Interviewer: The target is large ribosomal subunit protein uL29, from the Terrabacteria group.

Target sequence: MEALLQLDHDGLAEELESAHRELFNLRFQASTSQLTDISELKKARRQIARIKTLIRTRELEEEGNVGISIEE

Starting nanobody, numbered sequentially along the chain: QVQLQESGGGSVQAGGSLTLSCAASGYISNILMMGWFRQAPGKENEGVAAIDVKRGSTTYADSVKGRFTISRDNAKDTVYLRMNSLKPEDTAIYYCASNALVPGTYDEYEYWGQGTQVTVSS

Predicted complex (target, then binder):
């Protein structure tokens, strides 16, 4: 079960901040040659995109005055 | 819309110490990470130390671990880099940097200070 789906708008916003902190850290590690797995940068960017999509979906649901639950 | 001001640079003999300061001002509530990067002549910019503004966790380049300490003054929105046991290879321009998210769009932006020179003589 995807934990992101259980978060409200404020929870998703906090998770997005956390994802950007992680991306900053990965870029930092790359600049010091300490990053051994370059795919971590792509994974971090994908996570950011997923969270942004969920935030946008929740905003559209609120504008349409419909439930905010997302089923898989 | 975030301004970063470095201070504390200068010249010191090898083995000496310096403390750099980076004061943040402007719209600082959205800052996520703050840190120090350095650029020596003829070299690429490299990370030195970073701190998570909200959580306080830190990270360091391997070349400075055990010699440099990054810290934050919560009351002053200021980040410090305490540099001990300085070596000539630490000579560089040190830049303060941060990232923040723009409210609404959640776009990430990076902010940089103008840099402060650190010179370590052998």
């Amino acid at each position: 079960m995807e934990a992101l789906l259980q978060l409200d708008h404020d929870g998703l916003a906090e998770e997005l901040e956390s994802a950007h902190r992680e991306l900053f850290n990965l870029r930092f590690q790359a600049s010091t040659s300490q990053l051994t797995d370059i795919s971590e940068l792509k994974k971090a960017r994908r996570q950011i995109a997923r969270i942004k999509t969920l935030i946008r979906t929740r905003e559209l649901e609120e504008e349409g005055n419909v439930g905010i639950s997302i089923e898989e | 819309q975030v301004q970063l001001q470095e201070s504390g640079g200068g010249s010191v003999q090898a083995g000496g110490s310096l403390t750099l300061s980076c004061a943040a001002s402007g719209y600082i509530s959205n800052i996520l990470m703050m840190g120090w990067f350095r650029q020596a002549p003829g070299k690429e910019n490299e990370g030195v130390a970073a701190i998570d503004v909200k959580r306080g966790s830190t990270t360091y380049a391997d070349s400075v671990k055990g010699r440099f300490t990054i810290s934050r003054d919560n009351a002053k929105d200021t980040v410090y880099l305490r540099m001990n046991s300085l070596k000539p290879e630490d000579t560089a321009i040190y830049y303060c940097a941060s990232n923040a998210l723009v409210p609404g769009t959640y776009d990430e932006y990076e902010y940089w200070g103008q840099g402060t020179q650190v010179t370590v003589s052998s």

Designer: The structures and the effects of all mutations are computed predictions, not measurements.

Interviewer: The first round pairs Leu32→Val in the nanobody's CDR1 with Glu110→Trp in CDR3. What happens?

Designer: Predicted affinity stays about the same. The shorter valine still meets the target's Glu17 and Arg21 but no longer reaches His20. Trp110 trades a salt bridge with target Arg27 for contact with that arginine and Phe24, and a few CDR2 contacts appear. These changes may offset one another. The starting design remains the template.

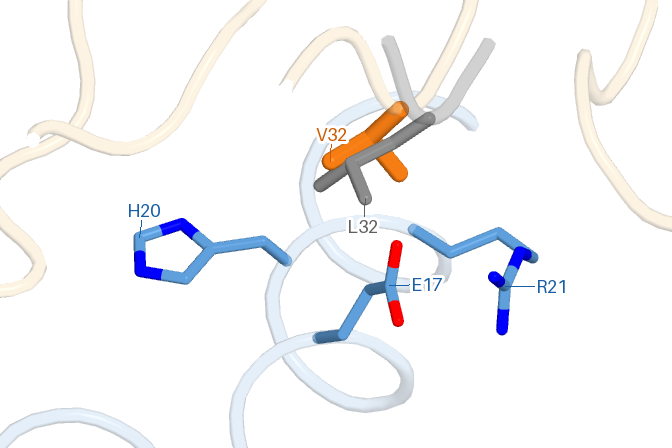
Leu32→Val beside target Glu17, His20 and Arg21, with the old side chain gray, the new one orange and target residues blue. Dashes in these pictures mark polar contacts in a single prediction; some don't hold up in repeat predictions, and the text doesn't count them.

Interviewer: What about Ala50→Ile in CDR2 with Asn99→Leu in CDR3?

Designer: Predicted binding is essentially unchanged, so neither is kept. Ile50 extends alanine's contact with target Phe28 to Phe24 and Asn25, and Leu99 adds His20 to its contact with Phe24. The binder's Glu108 also gains a hydrogen bond to His20. However, its Leu32 loses His20 and its Tyr106 loses Ile55, which may cancel the benefit.

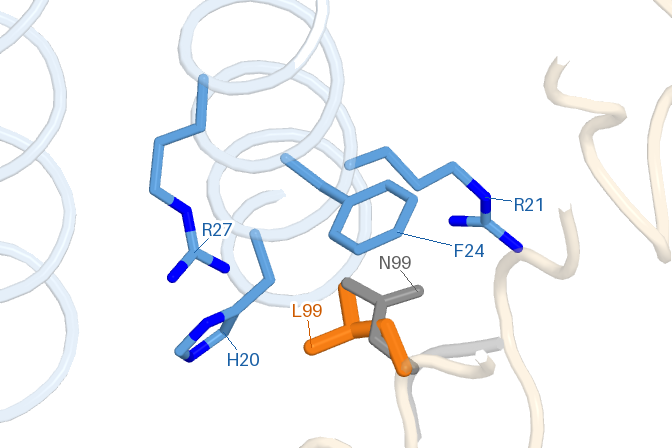
Asn99→Leu with target His20, Arg21, Phe24 and Arg27.

Interviewer: And Lys54→Thr in CDR2 with Tyr106→Phe in CDR3?

Designer: There is no appreciable predicted change, and the template stands. Thr54 hydrogen-bonds to target Arg21, which the lysine simply rested against. Phe106 lets go of Ala13 but keeps Leu16 and Ile55, suggesting that the tyrosine's hydroxyl matters little on this hydrophobic patch.

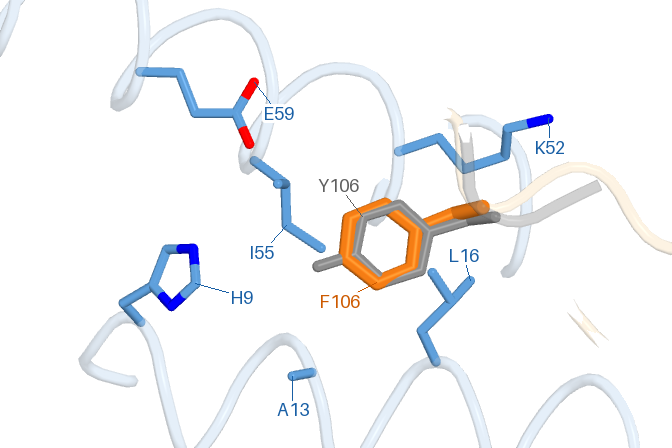
Tyr106→Phe near target Ala13, Leu16, Lys52 and Ile55.

Interviewer: How does Leu32→Asp fare alongside Asp52→Glu in CDR2?

Designer: It is a large predicted loss, and both are dropped. The variant cannot be placed reliably on the target, so its contacts are unknown. In the template, Leu32 lies against Glu17, His20 and Arg21, while Asp52 forms a salt bridge with Arg21. An aspartate near Glu17 could be repelled, but this round cannot separate the mutations.

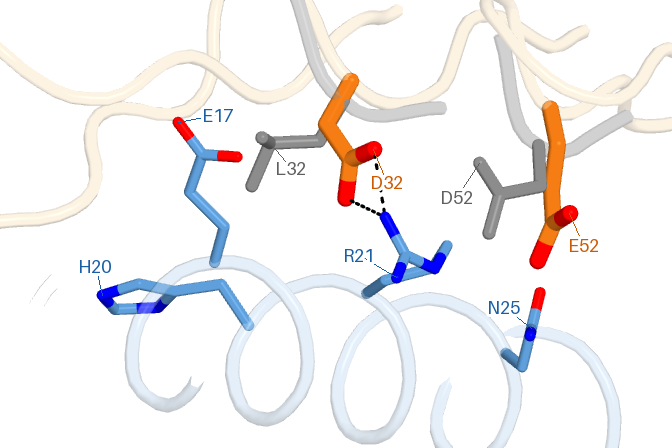
Leu32→Asp and Asp52→Glu with target Glu17, His20, Arg21 and Asn25.

Interviewer: Suppose Asp52→Glu comes with Tyr106→Leu and Glu108→Ala, both in CDR3.

Designer: That design is predicted to bind more tightly and becomes the template. The longer Glu52 keeps the salt bridge and also lies along Arg21. Leu106 gives up Ala13, retains Leu16 and Ile55, and adds contact with target Lys52 and a backbone hydrogen bond to His20. Ala108 still touches His20, though the salt bridge to Arg27 is gone. No single mutation can take the credit, but Glu52 is tolerated here, which points to Asp32 as the earlier problem.

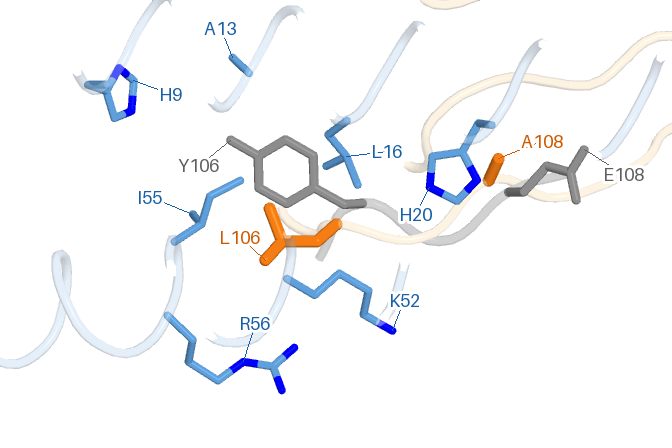
Tyr106→Leu and Glu108→Ala near target Leu16, His20, Lys52 and Ile55.

Interviewer: What do Leu106→Asp, Asp107→Leu and Ala108→Lys, all in CDR3, do together?

Designer: They are predicted to weaken binding severely and are discarded. No dependable bound structure emerges, so I can only reason from the template. Asp106 would bring a charge to hydrophobic Leu16 and Ile55, Leu107 cannot keep aspartate's salt bridge with target Lys52, and Lys108 needs more room beside His20. Any of these could contribute.

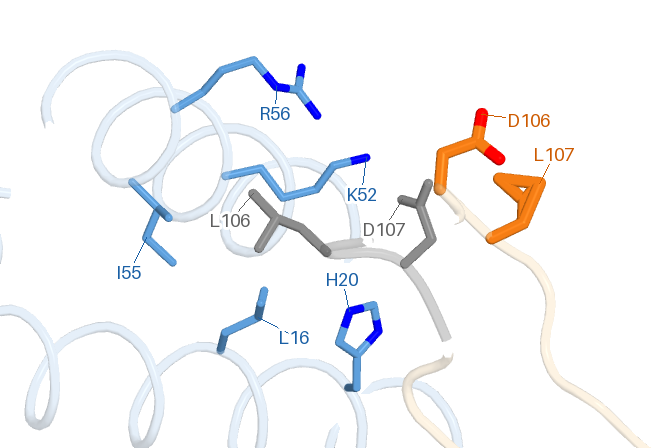
Leu106→Asp and Asp107→Leu, laid onto the earlier design's pose, near target Leu16, Lys52 and Ile55.

Interviewer: How about Leu32→Gly with Thr59→Ser in CDR2?

Designer: Predicted affinity decreases sharply, so the template stays. Where leucine spanned Glu17, His20 and Arg21, glycine only grazes Arg21. Ser59 maintains threonine's contact with Phe28, but the binder's framework residue Asp62 loses its backbone hydrogen bond to target Gln34. Removing the side chain at 32, and perhaps loosening CDR1, seems the likelier cause.

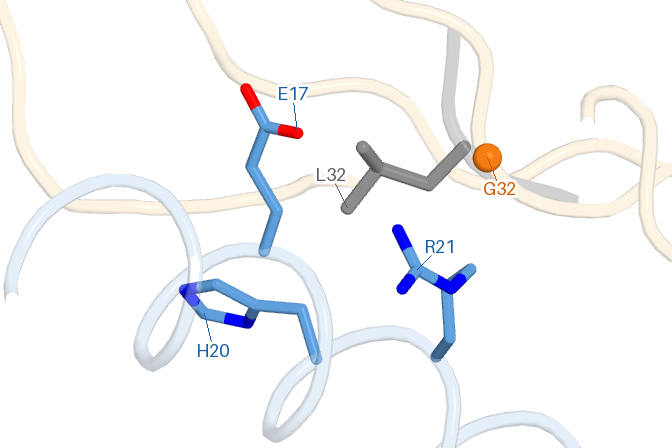
Leu32→Gly facing target Glu17, His20 and Arg21.

Interviewer: What comes of Leu32→Asn, Ala50→Arg and, in CDR3, Leu101→Tyr?

Designer: A large predicted loss, and none is carried forward. The bound arrangement is too uncertain to read. Asn32 replaces a hydrophobic contact with a polar group, Arg50 puts a long, charged chain where alanine met Phe28, and Tyr101 adds bulk where leucine met Glu17 and His20. I can't tell which matters most.

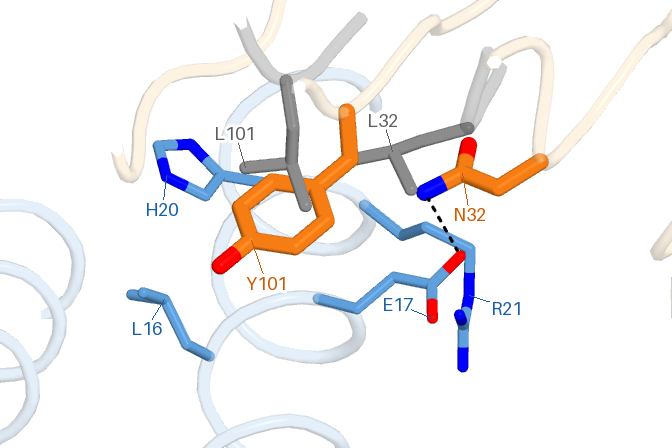
Leu101→Tyr and Leu32→Asn with target Leu16, Glu17, His20 and Arg21.

Interviewer: Ala50→Ile and Asn99→Leu return, now on the template containing Glu52, Leu106 and Ala108. What is the result?

Designer: This time predicted affinity increases, and the pair joins the template. Ile50 again spreads from Phe28 to Phe24 and Asn25. Leu99 exchanges asparagine's hydrogen bond to the His20 backbone for side-chain contact with His20, and keeps Phe24. The binder's Glu110 gains contact with Phe24, while its Leu101 eases away from His20. The contacts at 32 and 106 now survive, which may explain why the same hydrophobic additions help in this background.

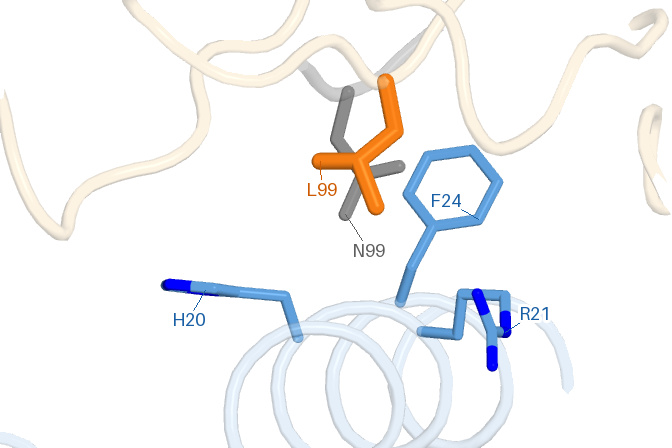
Asn99→Leu beside target His20, Arg21 and Phe24.

Interviewer: What follows from Ile50→Met with Leu101→Phe?

Designer: The variant is predicted to bind more weakly and is set aside. Met50 touches the same Phe24, Asn25 and Phe28 as isoleucine. Phe101 settles against Leu16, Glu17 and His20, where leucine only brushed the latter two. These contacts don't explain the loss, though flexible methionine may fit less snugly than branched isoleucine.

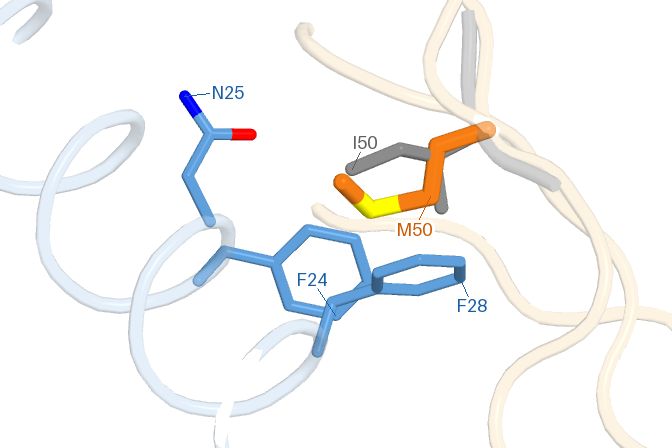
Ile50→Met against target Phe24, Asn25 and Phe28.

Interviewer: And if Leu101→Phe is paired with Glu110→Thr?

Designer: That gives a predicted gain, and both enter the template. The ring again covers Leu16, Glu17 and His20, plausibly filling space that leucine left open. Thr110 loses the salt bridge to Arg27 and hardly reaches Phe24, and the binder's Leu32 slips off Arg21. The bridge therefore looks dispensable. Met50 becomes the main suspect in the previous round, although Phe101 is not tested alone.

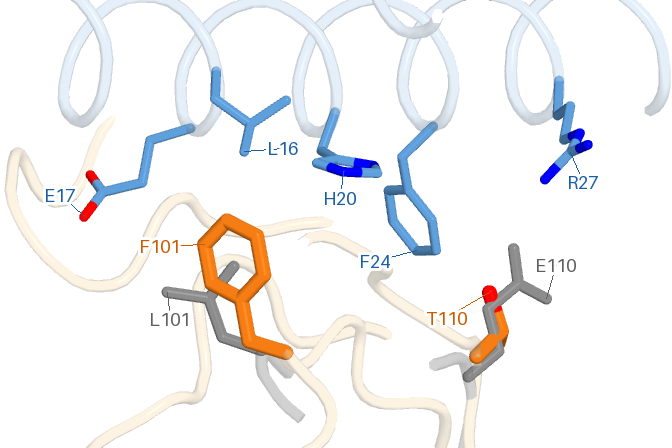
Leu101→Phe and Glu110→Thr with target Leu16, Glu17, His20, Phe24 and Arg27.

Interviewer: What is the effect of Lys54→Arg with Leu99→Ala?

Designer: They are predicted to weaken binding, so the template is unchanged. Lys54 by now forms a salt bridge with target Glu17. Arginine keeps that and adds Glu14, but also brings its positive charge close to Arg21. Ala99 retains Phe24 and loses His20. Repulsion, the missing hydrophobic contact or both could outweigh the added bridge.

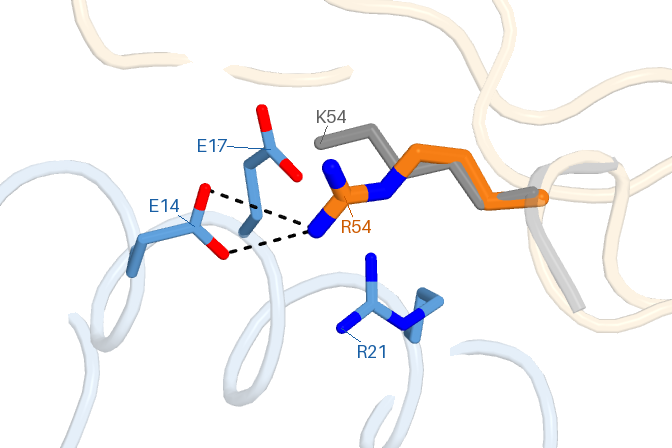
Lys54→Arg among target Glu14, Glu17 and Arg21.

Interviewer: How does Lys54→Arg do with Ala108→Asn?

Designer: Predicted affinity falls steeply, and neither is adopted. Here Arg54 finds no stable partner, so the Glu17 salt bridge disappears. Asn108 keeps alanine's contact with His20 and adds a hydrogen bond to it, while the binder's Leu32 regains Arg21. The lost bridge may contribute, but the contacts don't fully explain so large a drop.

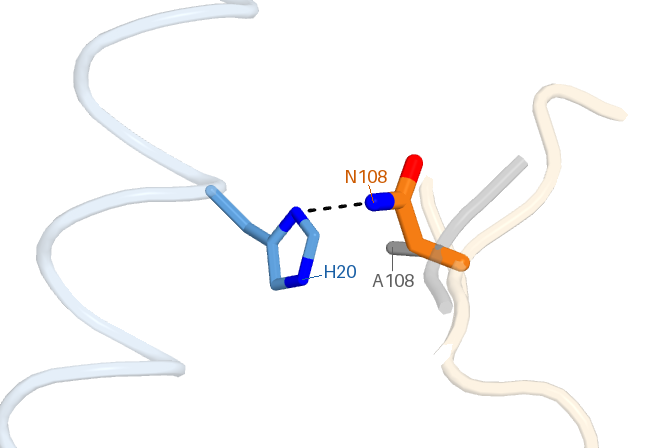
Ala108→Asn next to target His20.

Interviewer: What about Leu99→Trp, Phe101→Asn and Thr110→Val in CDR3?

Designer: This design is predicted to bind far more weakly, and the template holds. Trp99 keeps His20 and Phe24 and hydrogen-bonds to the His20 backbone. Val110 sits closer against Phe24, and the binder's Leu32 recovers Arg21. Asn101, however, loses Leu16 and only skims Glu17 and His20. Losing the ring is a plausible cause, though tryptophan's bulk could also hurt.

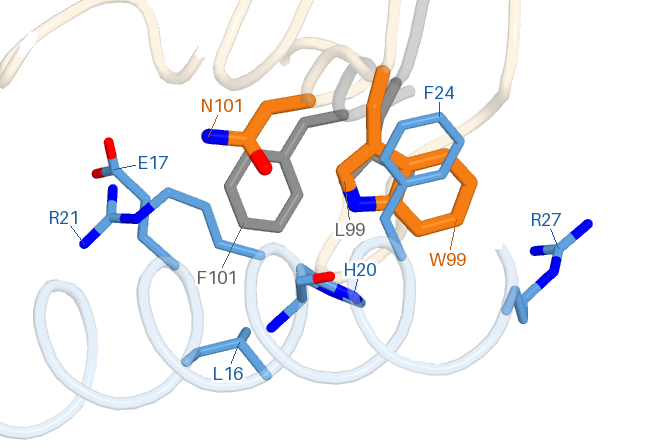
Leu99→Trp and Phe101→Asn near target Leu16, Glu17, His20 and Phe24.

Interviewer: And the similar hydrophobic residues in Leu99→Val and Leu106→Ile?

Designer: They bring a predicted loss, so both leucines stay. Val99 touches Phe24 but falls short of His20, as alanine did. Ile106 preserves contact with target Leu16, Lys52 and Ile55, yet lacks the backbone hydrogen bond to His20. Both loosen the hold on that histidine, suggesting that reach and branching matter as well as hydrophobicity.

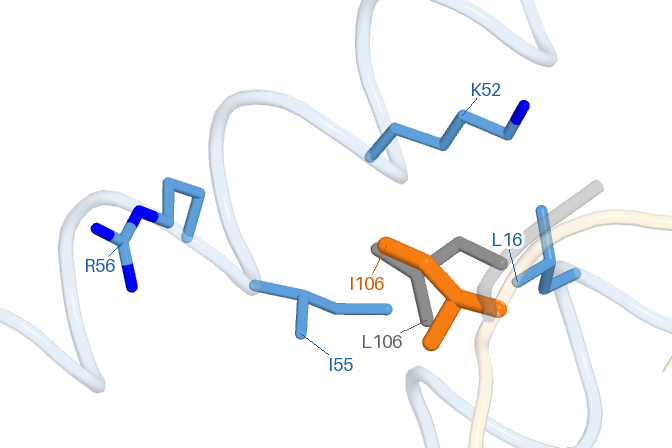
Leu106→Ile with target Leu16, Lys52, Ile55 and Arg56.

Interviewer: What happens with Thr59→Ser and Phe101→Tyr?

Designer: Predicted affinity holds roughly level, and the template is retained. Tyr101 keeps the ring's contacts with Leu16, Glu17 and His20 and adds a hydrogen bond to the Glu17 backbone, while Ser59 has only a faint contact with Phe28. Small effects may cancel. Both residues are tolerated here, which suggests that their companion mutations drove the large losses they appeared in earlier.

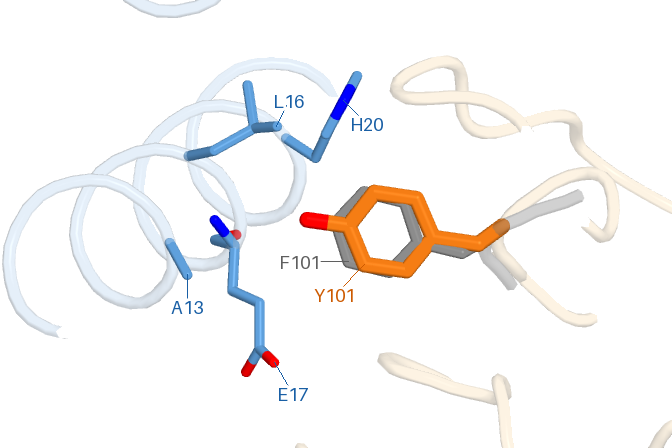
Phe101→Tyr beside target Ala13, Leu16, Glu17 and His20.

Interviewer: Which design comes out best overall?

Designer: The template carrying Ala50→Ile, Asp52→Glu, Asn99→Leu, Leu101→Phe, Tyr106→Leu, Glu108→Ala and Glu110→Thr. It is predicted to bind far more tightly than the starting design, with a confidently modelled interface.

Final sequence: QVQLQESGGGSVQAGGSLTLSCAASGYISNILMMGWFRQAPGKENEGVAIIEVKRGSTTYADSVKGRFTISRDNAKDTVYLRMNSLKPEDTAIYYCASLAFVPGTLDAYTYWGQGTQVTVSS

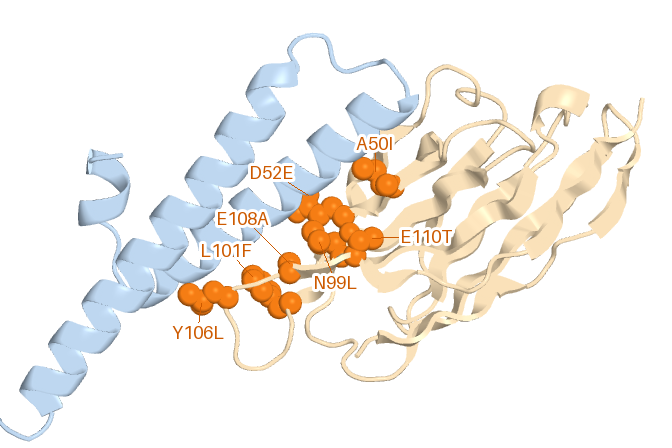
The final complex, with the target pale blue, the binder pale orange and the side chains that differ from the start as orange spheres.

Interviewer: So what does this target want from a binder?

Designer: The predictions favor hydrophobic coverage of its helical surface, though mutations always come in groups, so individual preferences are inferred. The target's Phe24 and Phe28 suit isoleucine at binder position 50, supported by the unchanged Met33, Phe37 and Thr59. The patch around Leu16, His20 and Ile55 suits leucines at 99 and 106, an aromatic ring at 101 and a small alanine at 108. Position 32 appears to need a hydrophobic side chain such as leucine or valine.

Around this core, the favored design pairs binder Glu52 with target Arg21, binder Lys54 with target Glu17, and binder Asp107 with target Lys52. Its framework Gly47 and Asp62 make backbone hydrogen bonds to Ser31 and Gln34. Salt bridges to Arg27 seem optional.

The predictions argue against glycine or polar residues at 32, methionine or arginine at 50, arginine at 54, shrinking Leu99, losing the ring at 101, and rearranging the charges across 106 to 108. An added hydrogen bond or salt bridge does not by itself promise a predicted gain.